Side-chain swaps in a minibinder against an IS200/IS605 family transposase

The target, a bacterial IS200/IS605 family transposase or possibly one domain of it: MSDSVYSEINFHITWHTKSNLPLIKPEIETKLFQFLKHKIIETSEVYFHAVGGIEDHIHLAVSVPPSLLMSEWIGQLKGGSSYHINQTSNHKLLQWQRGYGIVSFGTKDLQWVINYVLN

The starting binder, 68 residues long: VTFKEAMEIQDEIFDALSSDEIQEKYGDIVVVLIIPIDENGNKYYLIGIVLTDKDGNTIIKPLKLPID

Folding the sequences together gives this model.
Amino acid sequence: MSDSVYSEINFHITWHTKSNLPLIKPEIETKLFQFLKHKIIETSEVYFHAVGGIEDHIHLAVSVPPSLLMSEWIGQLKGGSSYHINQTSNHKLLQWQRGYGIVSFGTKDLQWVINYVLN
Amino acid sequence: VTFKEAMEIQDEIFDALSSDEIQEKYGDIVVVLIIPIDENGNKYYLIGIVLTDKDGNTIIKPLKLPID
């Protein structure tokens, strides 16, 4: 489409721990958020805005290119993050529930969504 | 509702669907996209709740929220 409005694609994404167990304790949270941020930043044409959450789920705010296959990419983030966290333990510290929530938003709402993610 | 309220409602819906009971029944639950629609001059946000059953069939359940 050659309209004057080819705008940015922004998503809020959320997913939960398995059984909503409170697995994301402070030490795990720090490592998890660092991994997700680094993984997202290294992804071509993707822009990281925020990551947040509490003990049983996370929220992300990102901007993505239209060529990105979202279901596959989110699966890679979830699988990579749990693998990363669990690598240093004799047992699984972190396991994700299947599925995710995703909503798009316009850039005018970006700062509000960032604040929503961080609180 | 505003967009911000619709987003909060979508998050609450996804939280409610994130239970062991629902996860056992449905393997993949995706709450997707808040879409503005217009029906005879009445404007709504449409929230699509996407469920995949054990046979791989996708079911979309719509919810309409009036726009202020």

The target site combines strands (His12, Thr14, His16, His59 and Tyr100 through Phe105), a helical face (Asp109, Trp112, Val113, Tyr116) and loops (Ser19, Asn20, Asp56, Gln97 through Gly99). The binder lays its first helix across this surface and pairs its first strand with the target's Tyr100 and Ile102. All structures and binding effects here are computed, so experiments might disagree.

Each candidate is built on the running best and compared with it. Swaps are always in the binder.

The first candidate has methionine in place of Phe3, histidine in place of Lys4, leucine in place of Asp15 and isoleucine in place of Val31. Predicted affinity is lower. The old residues touched the target's Phe105, Trp112, His16 and strand backbone, respectively. The new binder has no reliable placement, so the cause is unclear.

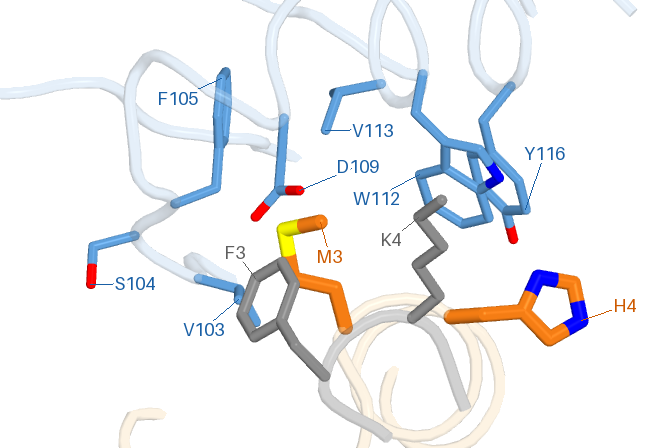
Methionine at 3 and histidine at 4 near target Phe105 and Trp112, with old side chains gray, new ones orange and target residues blue. Only one of the repeated predictions is pictured each time, with dashes for its possible hydrogen bonds; the description keeps to bonds found in a majority of the models.

With glutamate in place of Lys4 and methionine in place of Leu33, predicted affinity is higher. Glu4 rests on target Trp112 just as lysine did, while Met33 only grazes the target and loses the backbone hydrogen bond to its Ile102. These contacts don't explain the gain. Both swaps enter the running best.

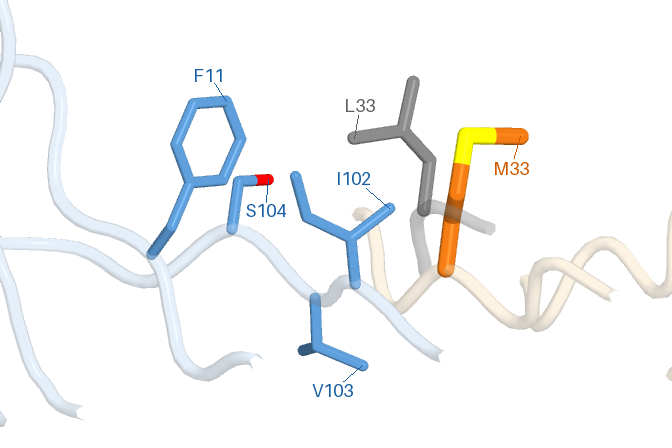
Methionine at 33 beside target Ile102, Val103 and Ser104.

Arginine in place of Met7, with alanine in place of Val30, leaves predicted affinity much lower. No dependable pose emerges. Val30 hardly reached target Tyr100, but Met7 lay against the target's His12, Trp112 and Tyr116. Putting a charge among those rings is the likelier problem.

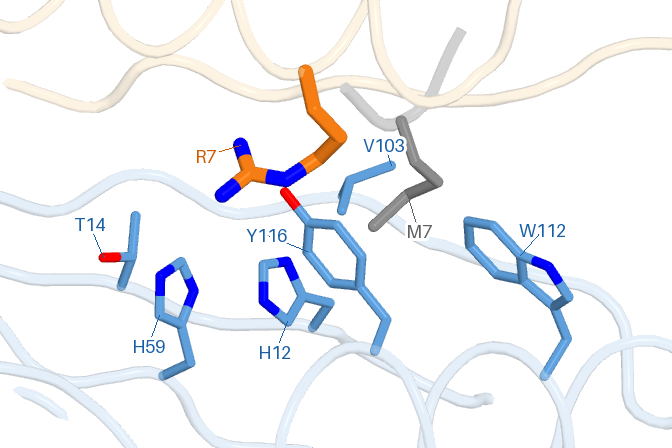
Arginine at 7 with target His12, Trp112 and Tyr116.

Tyrosine in place of Phe3 and serine in place of Asp11 leave predicted affinity about the same. The binder shifts, and Tyr3 trades the target's Phe105, Asp109 and Val113 for Val103 and a hydrogen bond to His12. Ser11 loses the bond to target Tyr116. Gains and losses may cancel, and neither swap stays.

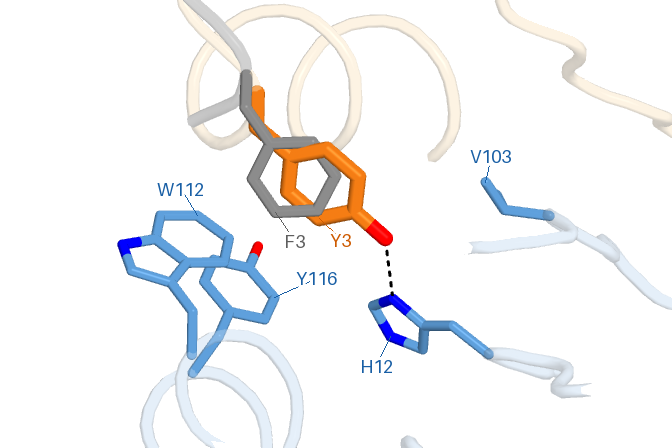
Tyrosine at 3 near target His12 and Trp112, with the old binder overlaid on the new pose.

Next come lysine in place of Glu4 and glutamate in place of Asp11, and predicted affinity is essentially unchanged. Lys4 still touches target Trp112. The longer Glu11 keeps the hydrogen bond to target Tyr116 and adds bonds to His12 and His59, yet the pair brings no net benefit and is dropped.

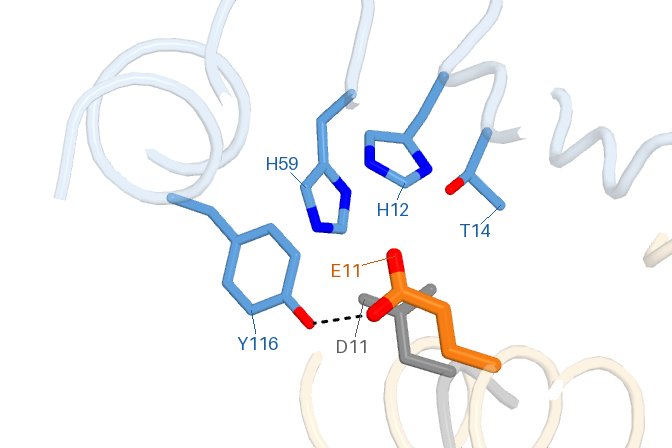
Glutamate at 11 among target His12, His59 and Tyr116.

Pairing lysine in place of Glu4 with leucine in place of Val31 gives lower predicted affinity. Position 4 again keeps target Trp112, and Leu31 makes backbone hydrogen bonds to target Tyr100 and Ile102 where valine had only slight contact. Nothing there accounts for the decline.

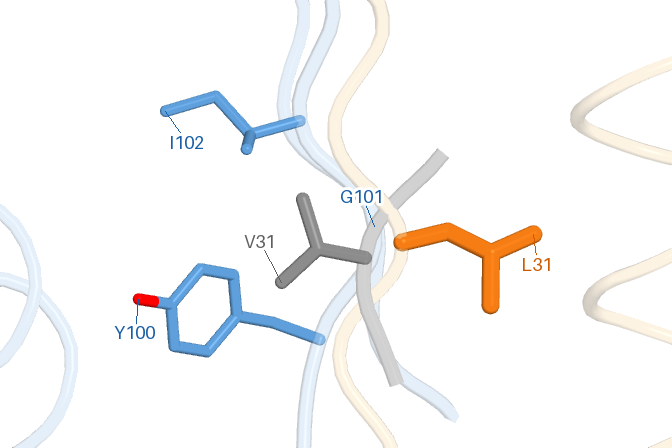
Leucine at 31 alongside target Tyr100, Gly101 and Ile102.

With leucine in place of Phe14 alone, predicted affinity is higher. This helix position covered the target's Thr14, His16, Tyr100 and Gly101, and leucine keeps His16 and Tyr100. A smaller hydrophobic group may let the helix settle more comfortably on the sheet. Leu14 joins the running best.

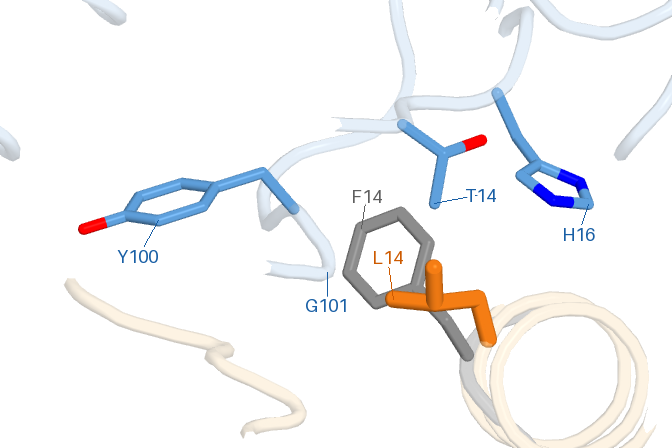
Leucine at 14 near target His16 and Tyr100, with the old binder overlaid on the new pose.

Lysine in place of Met7 and isoleucine in place of Lys54 make predicted affinity much lower. The pose becomes uncertain. Loop residue Lys54 had no consistent target contact, whereas Met7 nestled among the target's His12, Val103, Trp112 and Tyr116. As with arginine, the likely cost is burying a charge, though neither swap at 7 is tested alone.

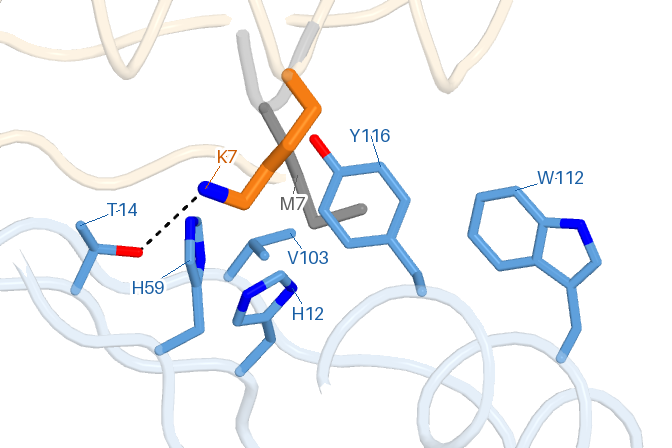
Lysine at 7 with target His12, Val103, Trp112 and Tyr116.

Another candidate carries leucine in place of Phe3, asparagine in place of Gln10, serine in place of Asp11 and proline in place of Gly27. Its predicted affinity is lower. Leu3 retains target Trp112 but loses Val103 and Phe105. Hydrogen bonds also disappear from Asn10 to target Ile102, Ser11 to target Thr14 and Pro27 to target Arg98. Any of these losses could matter.

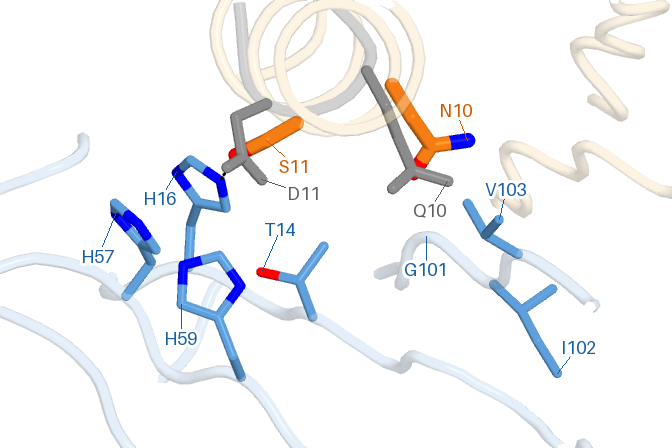
Asparagine at 10 and serine at 11 near target Thr14, His16 and Val103.

Phenylalanine in place of Ser18, by itself, gives much lower predicted affinity. Serine, at the end of the first helix, hydrogen bonded to target Asn20. The ring gives that up and presses against the target's His16, Gln97 and Gly99, probably crowding a polar corner.

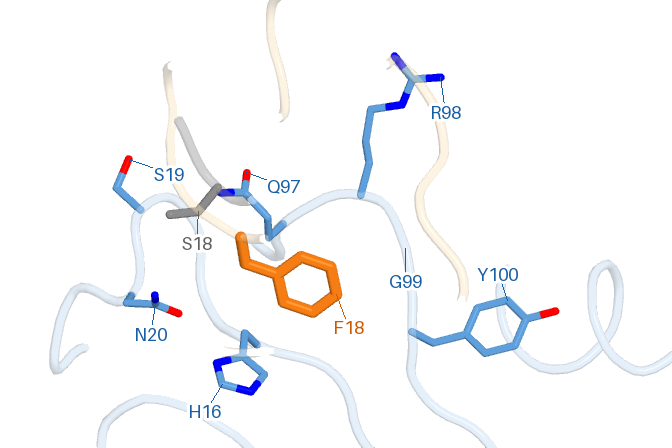
Phenylalanine at 18 among target His16, Asn20, Gln97 and Gly99.

With threonine in place of Asp11 and tyrosine in place of Asp28, predicted affinity is lower. Asp11 hydrogen bonded to target Thr14 and His16, while threonine merely brushes His16. Strand position 28 scarcely reaches target Arg98 either way, so the lost bonds are the more visible suspect.

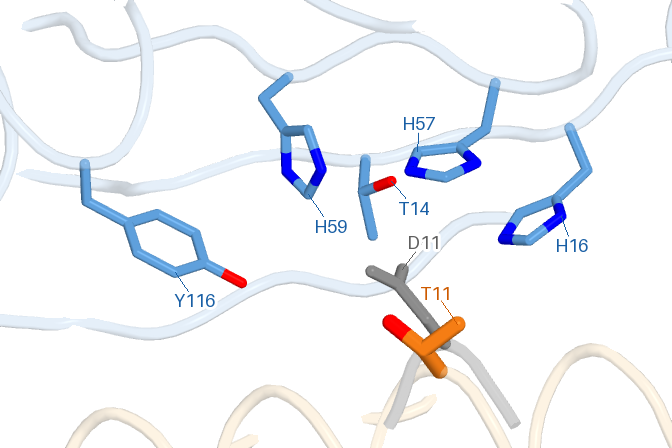
Threonine at 11 near target Thr14 and His16.

Tyrosine in place of Gln10 also yields lower predicted affinity. Like glutamine, it touches target Gly101 and bonds to the Ile102 backbone, and it spreads onto Thr14 and Val103. Meanwhile, binder Asp11 loses its bond to target Thr14 and binder Phe3 leaves target Val103. The new contacts may come at the neighbors' expense.

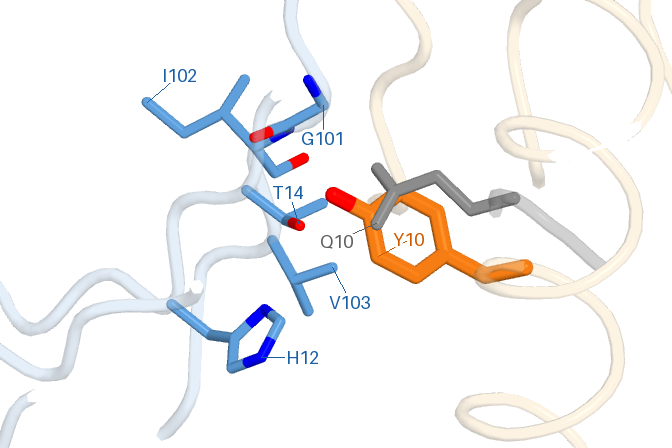
Tyrosine at 10 over target Thr14 and Gly101 through Val103.

Glutamate in place of Gly27 and proline in place of Ile35 give higher predicted affinity. Glu27 only grazes target Arg98, whose backbone-mediated bond to the binder now involves Tyr26, and Pro35 lightly touches target Ser104. An acid near arginine could help, as could a stiffer loop, but the contacts don't settle it. Both swaps are carried forward.

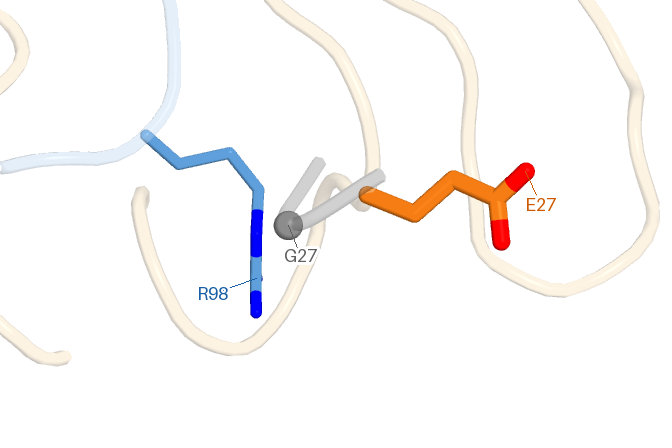
Glutamate at 27 near target Arg98.

For phenylalanine in place of Ser18 with methionine in place of Val31, predicted affinity is much lower. Met31 preserves the strand pairing. Where serine touched target Ser19, the ring pushes against the target's His16, Gln97, Gly99 and Tyr100, echoing its earlier behavior alone.

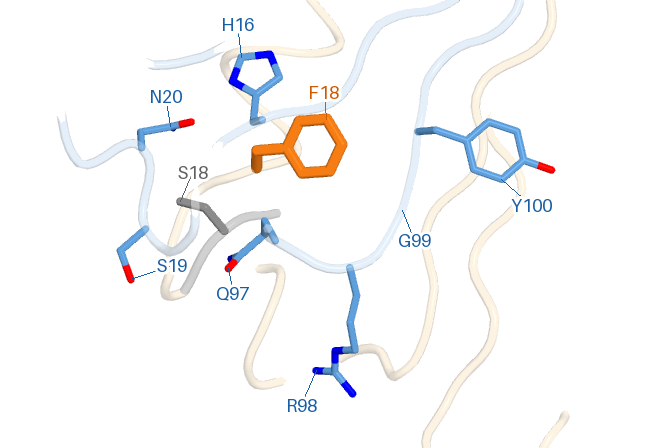
Phenylalanine at 18 beside target His16, Gln97, Gly99 and Tyr100.

Glutamate in place of Asp15 and glutamine in place of Glu27 leave predicted affinity about level. Glu15 loses the hydrogen bond to target Asn20 and approaches the like charge of target Asp56. Gln27 stays at the fringe of target Arg98, hinting that charge at 27 is not essential. The running best stands.

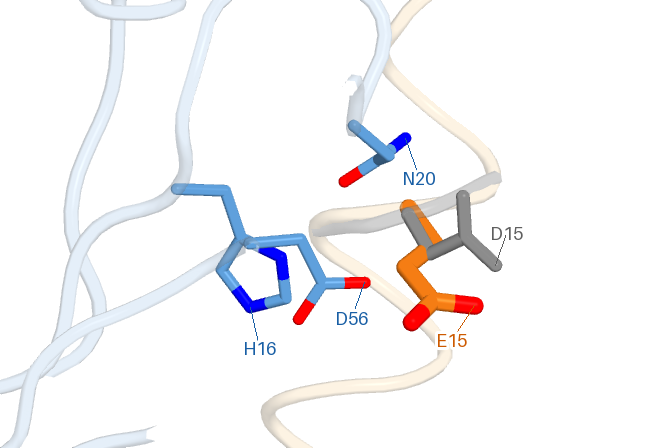
Glutamate at 15 near target Asn20 and Asp56.

With methionine in place of both Phe3 and Val31, predicted affinity is lower. The strand bonds survive, while Met3 keeps target Trp112 and exchanges Val103 for Phe105. Binder Met7 also leaves target Val103. A flexible chain may fill this patch less well than a ring.

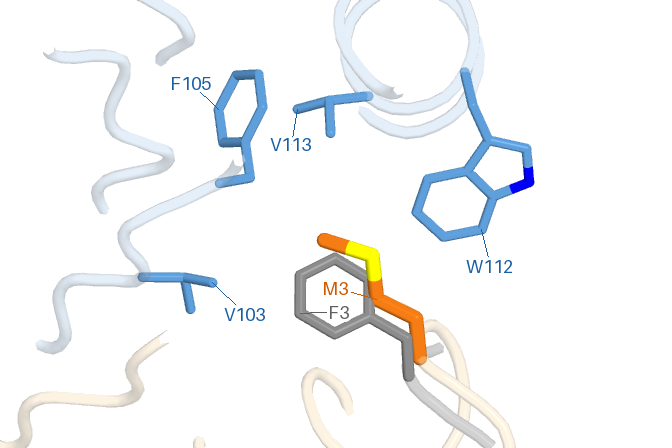
Methionine at 3 near target Val103, Phe105 and Trp112.

Phenylalanine in place of Ser18, alone on the current running best, gives much lower predicted affinity. It leaves target Ser19 for His16, Asn20 and Gln97, and binder Gln10 and Asp11 lose bonds to target Ile102 and Thr14. Bulk here seems to disturb the helix well beyond its end.

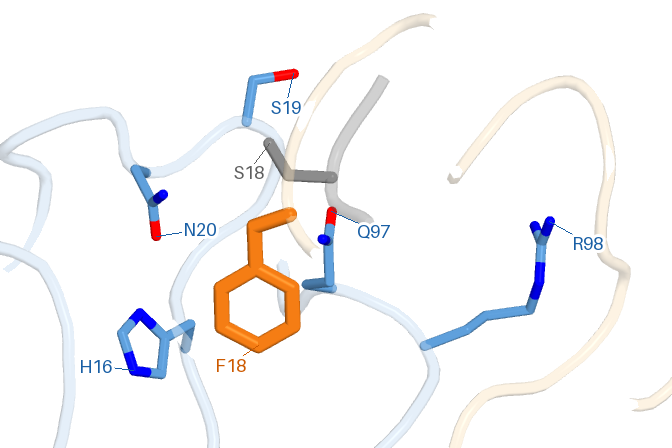
Phenylalanine at 18 against target His16, Asn20 and Gln97.

Combining tyrosine in place of Phe3, arginine in place of Glu4, phenylalanine in place of Gln10 and arginine in place of Tyr26 makes predicted affinity much lower. Tyr3 bonds to target His12 but leaves Val103, and Arg4 and Met7 both lose target Trp112. Phe10 trades a hydrogen bond for packing on the target's sheet, while Arg26 keeps its backbone bond but brings positive charge near target Arg98. No single swap can be blamed.

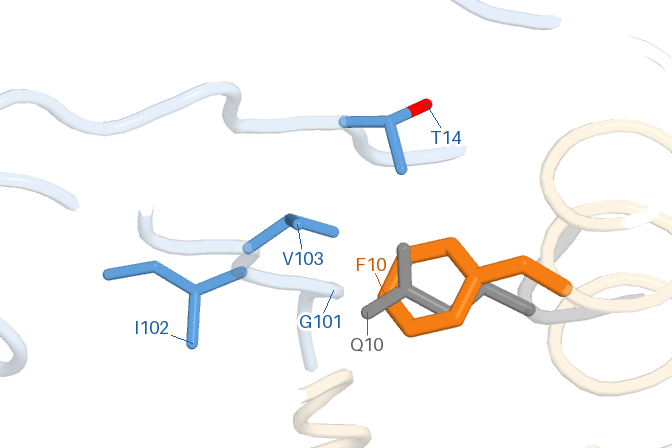
Phenylalanine at 10 over target Thr14 and Gly101 through Val103.

With phenylalanine in place of Gln10, serine in place of Asp20, methionine in place of Val31 and glutamate in place of Ile59, predicted affinity is higher. Phe10 gives up the bond to target Ile102 and covers Gly101 through Val103, this time without touching Thr14. Met31 keeps the strand pairing, and Ser20 and Glu59 make no lasting target contact. Binder Phe3 gains the target's Phe105, Asp109 and Val113. Better hydrophobic packing is plausible, but Phe10 and Met31 also appear in losing candidates, so credit goes to the set, which is kept.

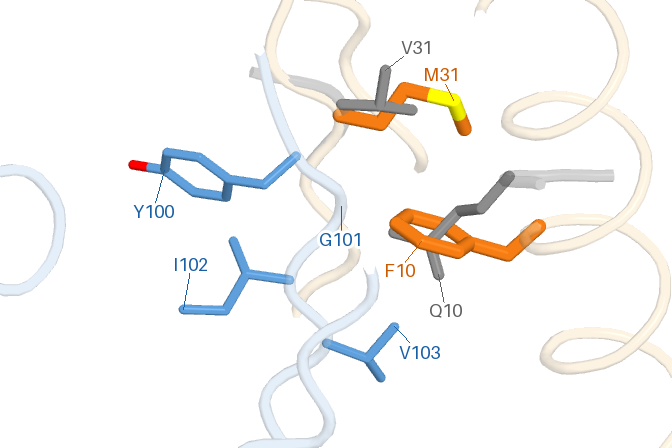
Phenylalanine at 10 and methionine at 31 along target Tyr100 through Val103.

That candidate is the overall best, with a confidently modelled interface and much higher predicted affinity than the start: VTFEEAMEIFDEILDALSSSEIQEKYEDIVMVMIPPIDENGNKYYLIGIVLTDKDGNTEIKPLKLPID

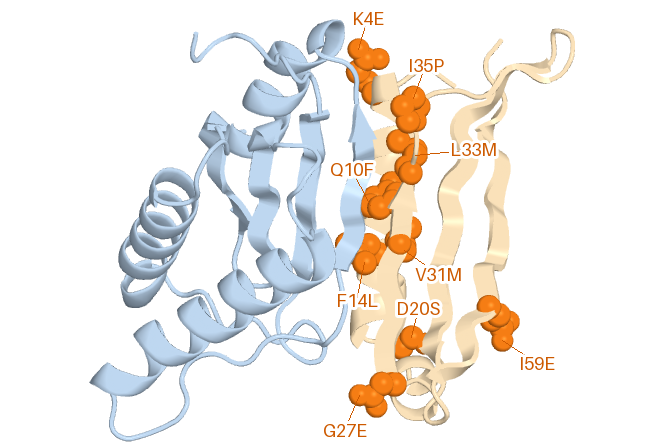
The final complex, with the target pale blue, the binder pale orange and changed side chains as orange spheres.

The predictions favor a hydrophobic face on the binder's first helix. Keep Phe3 against the target's Phe105, Trp112 and Val113, and an uncharged Met7 among its His12, Val103, Trp112 and Tyr116. At 14, leucine is preferred to phenylalanine. Phenylalanine at 10 can cover the target's strand, though its benefit depends on context. Beside this face, an acid at 11 can hydrogen bond to target Tyr116 or the nearby histidines, and a small Ser18 suits the polar corner by target His16.

They also favor keeping the binder's strand paired with the target's, through backbone bonds from Met31 to Tyr100 and Ile102 and from Met33 to Ile102 and Ser104. Binder Glu27 ends up in a salt bridge with target Arg98, although glutamine appears tolerable there. Avoid a bulky ring at 18 and, on less direct evidence, positive charge at 7. Extra contacts alone are a poor guide to predicted affinity at this site.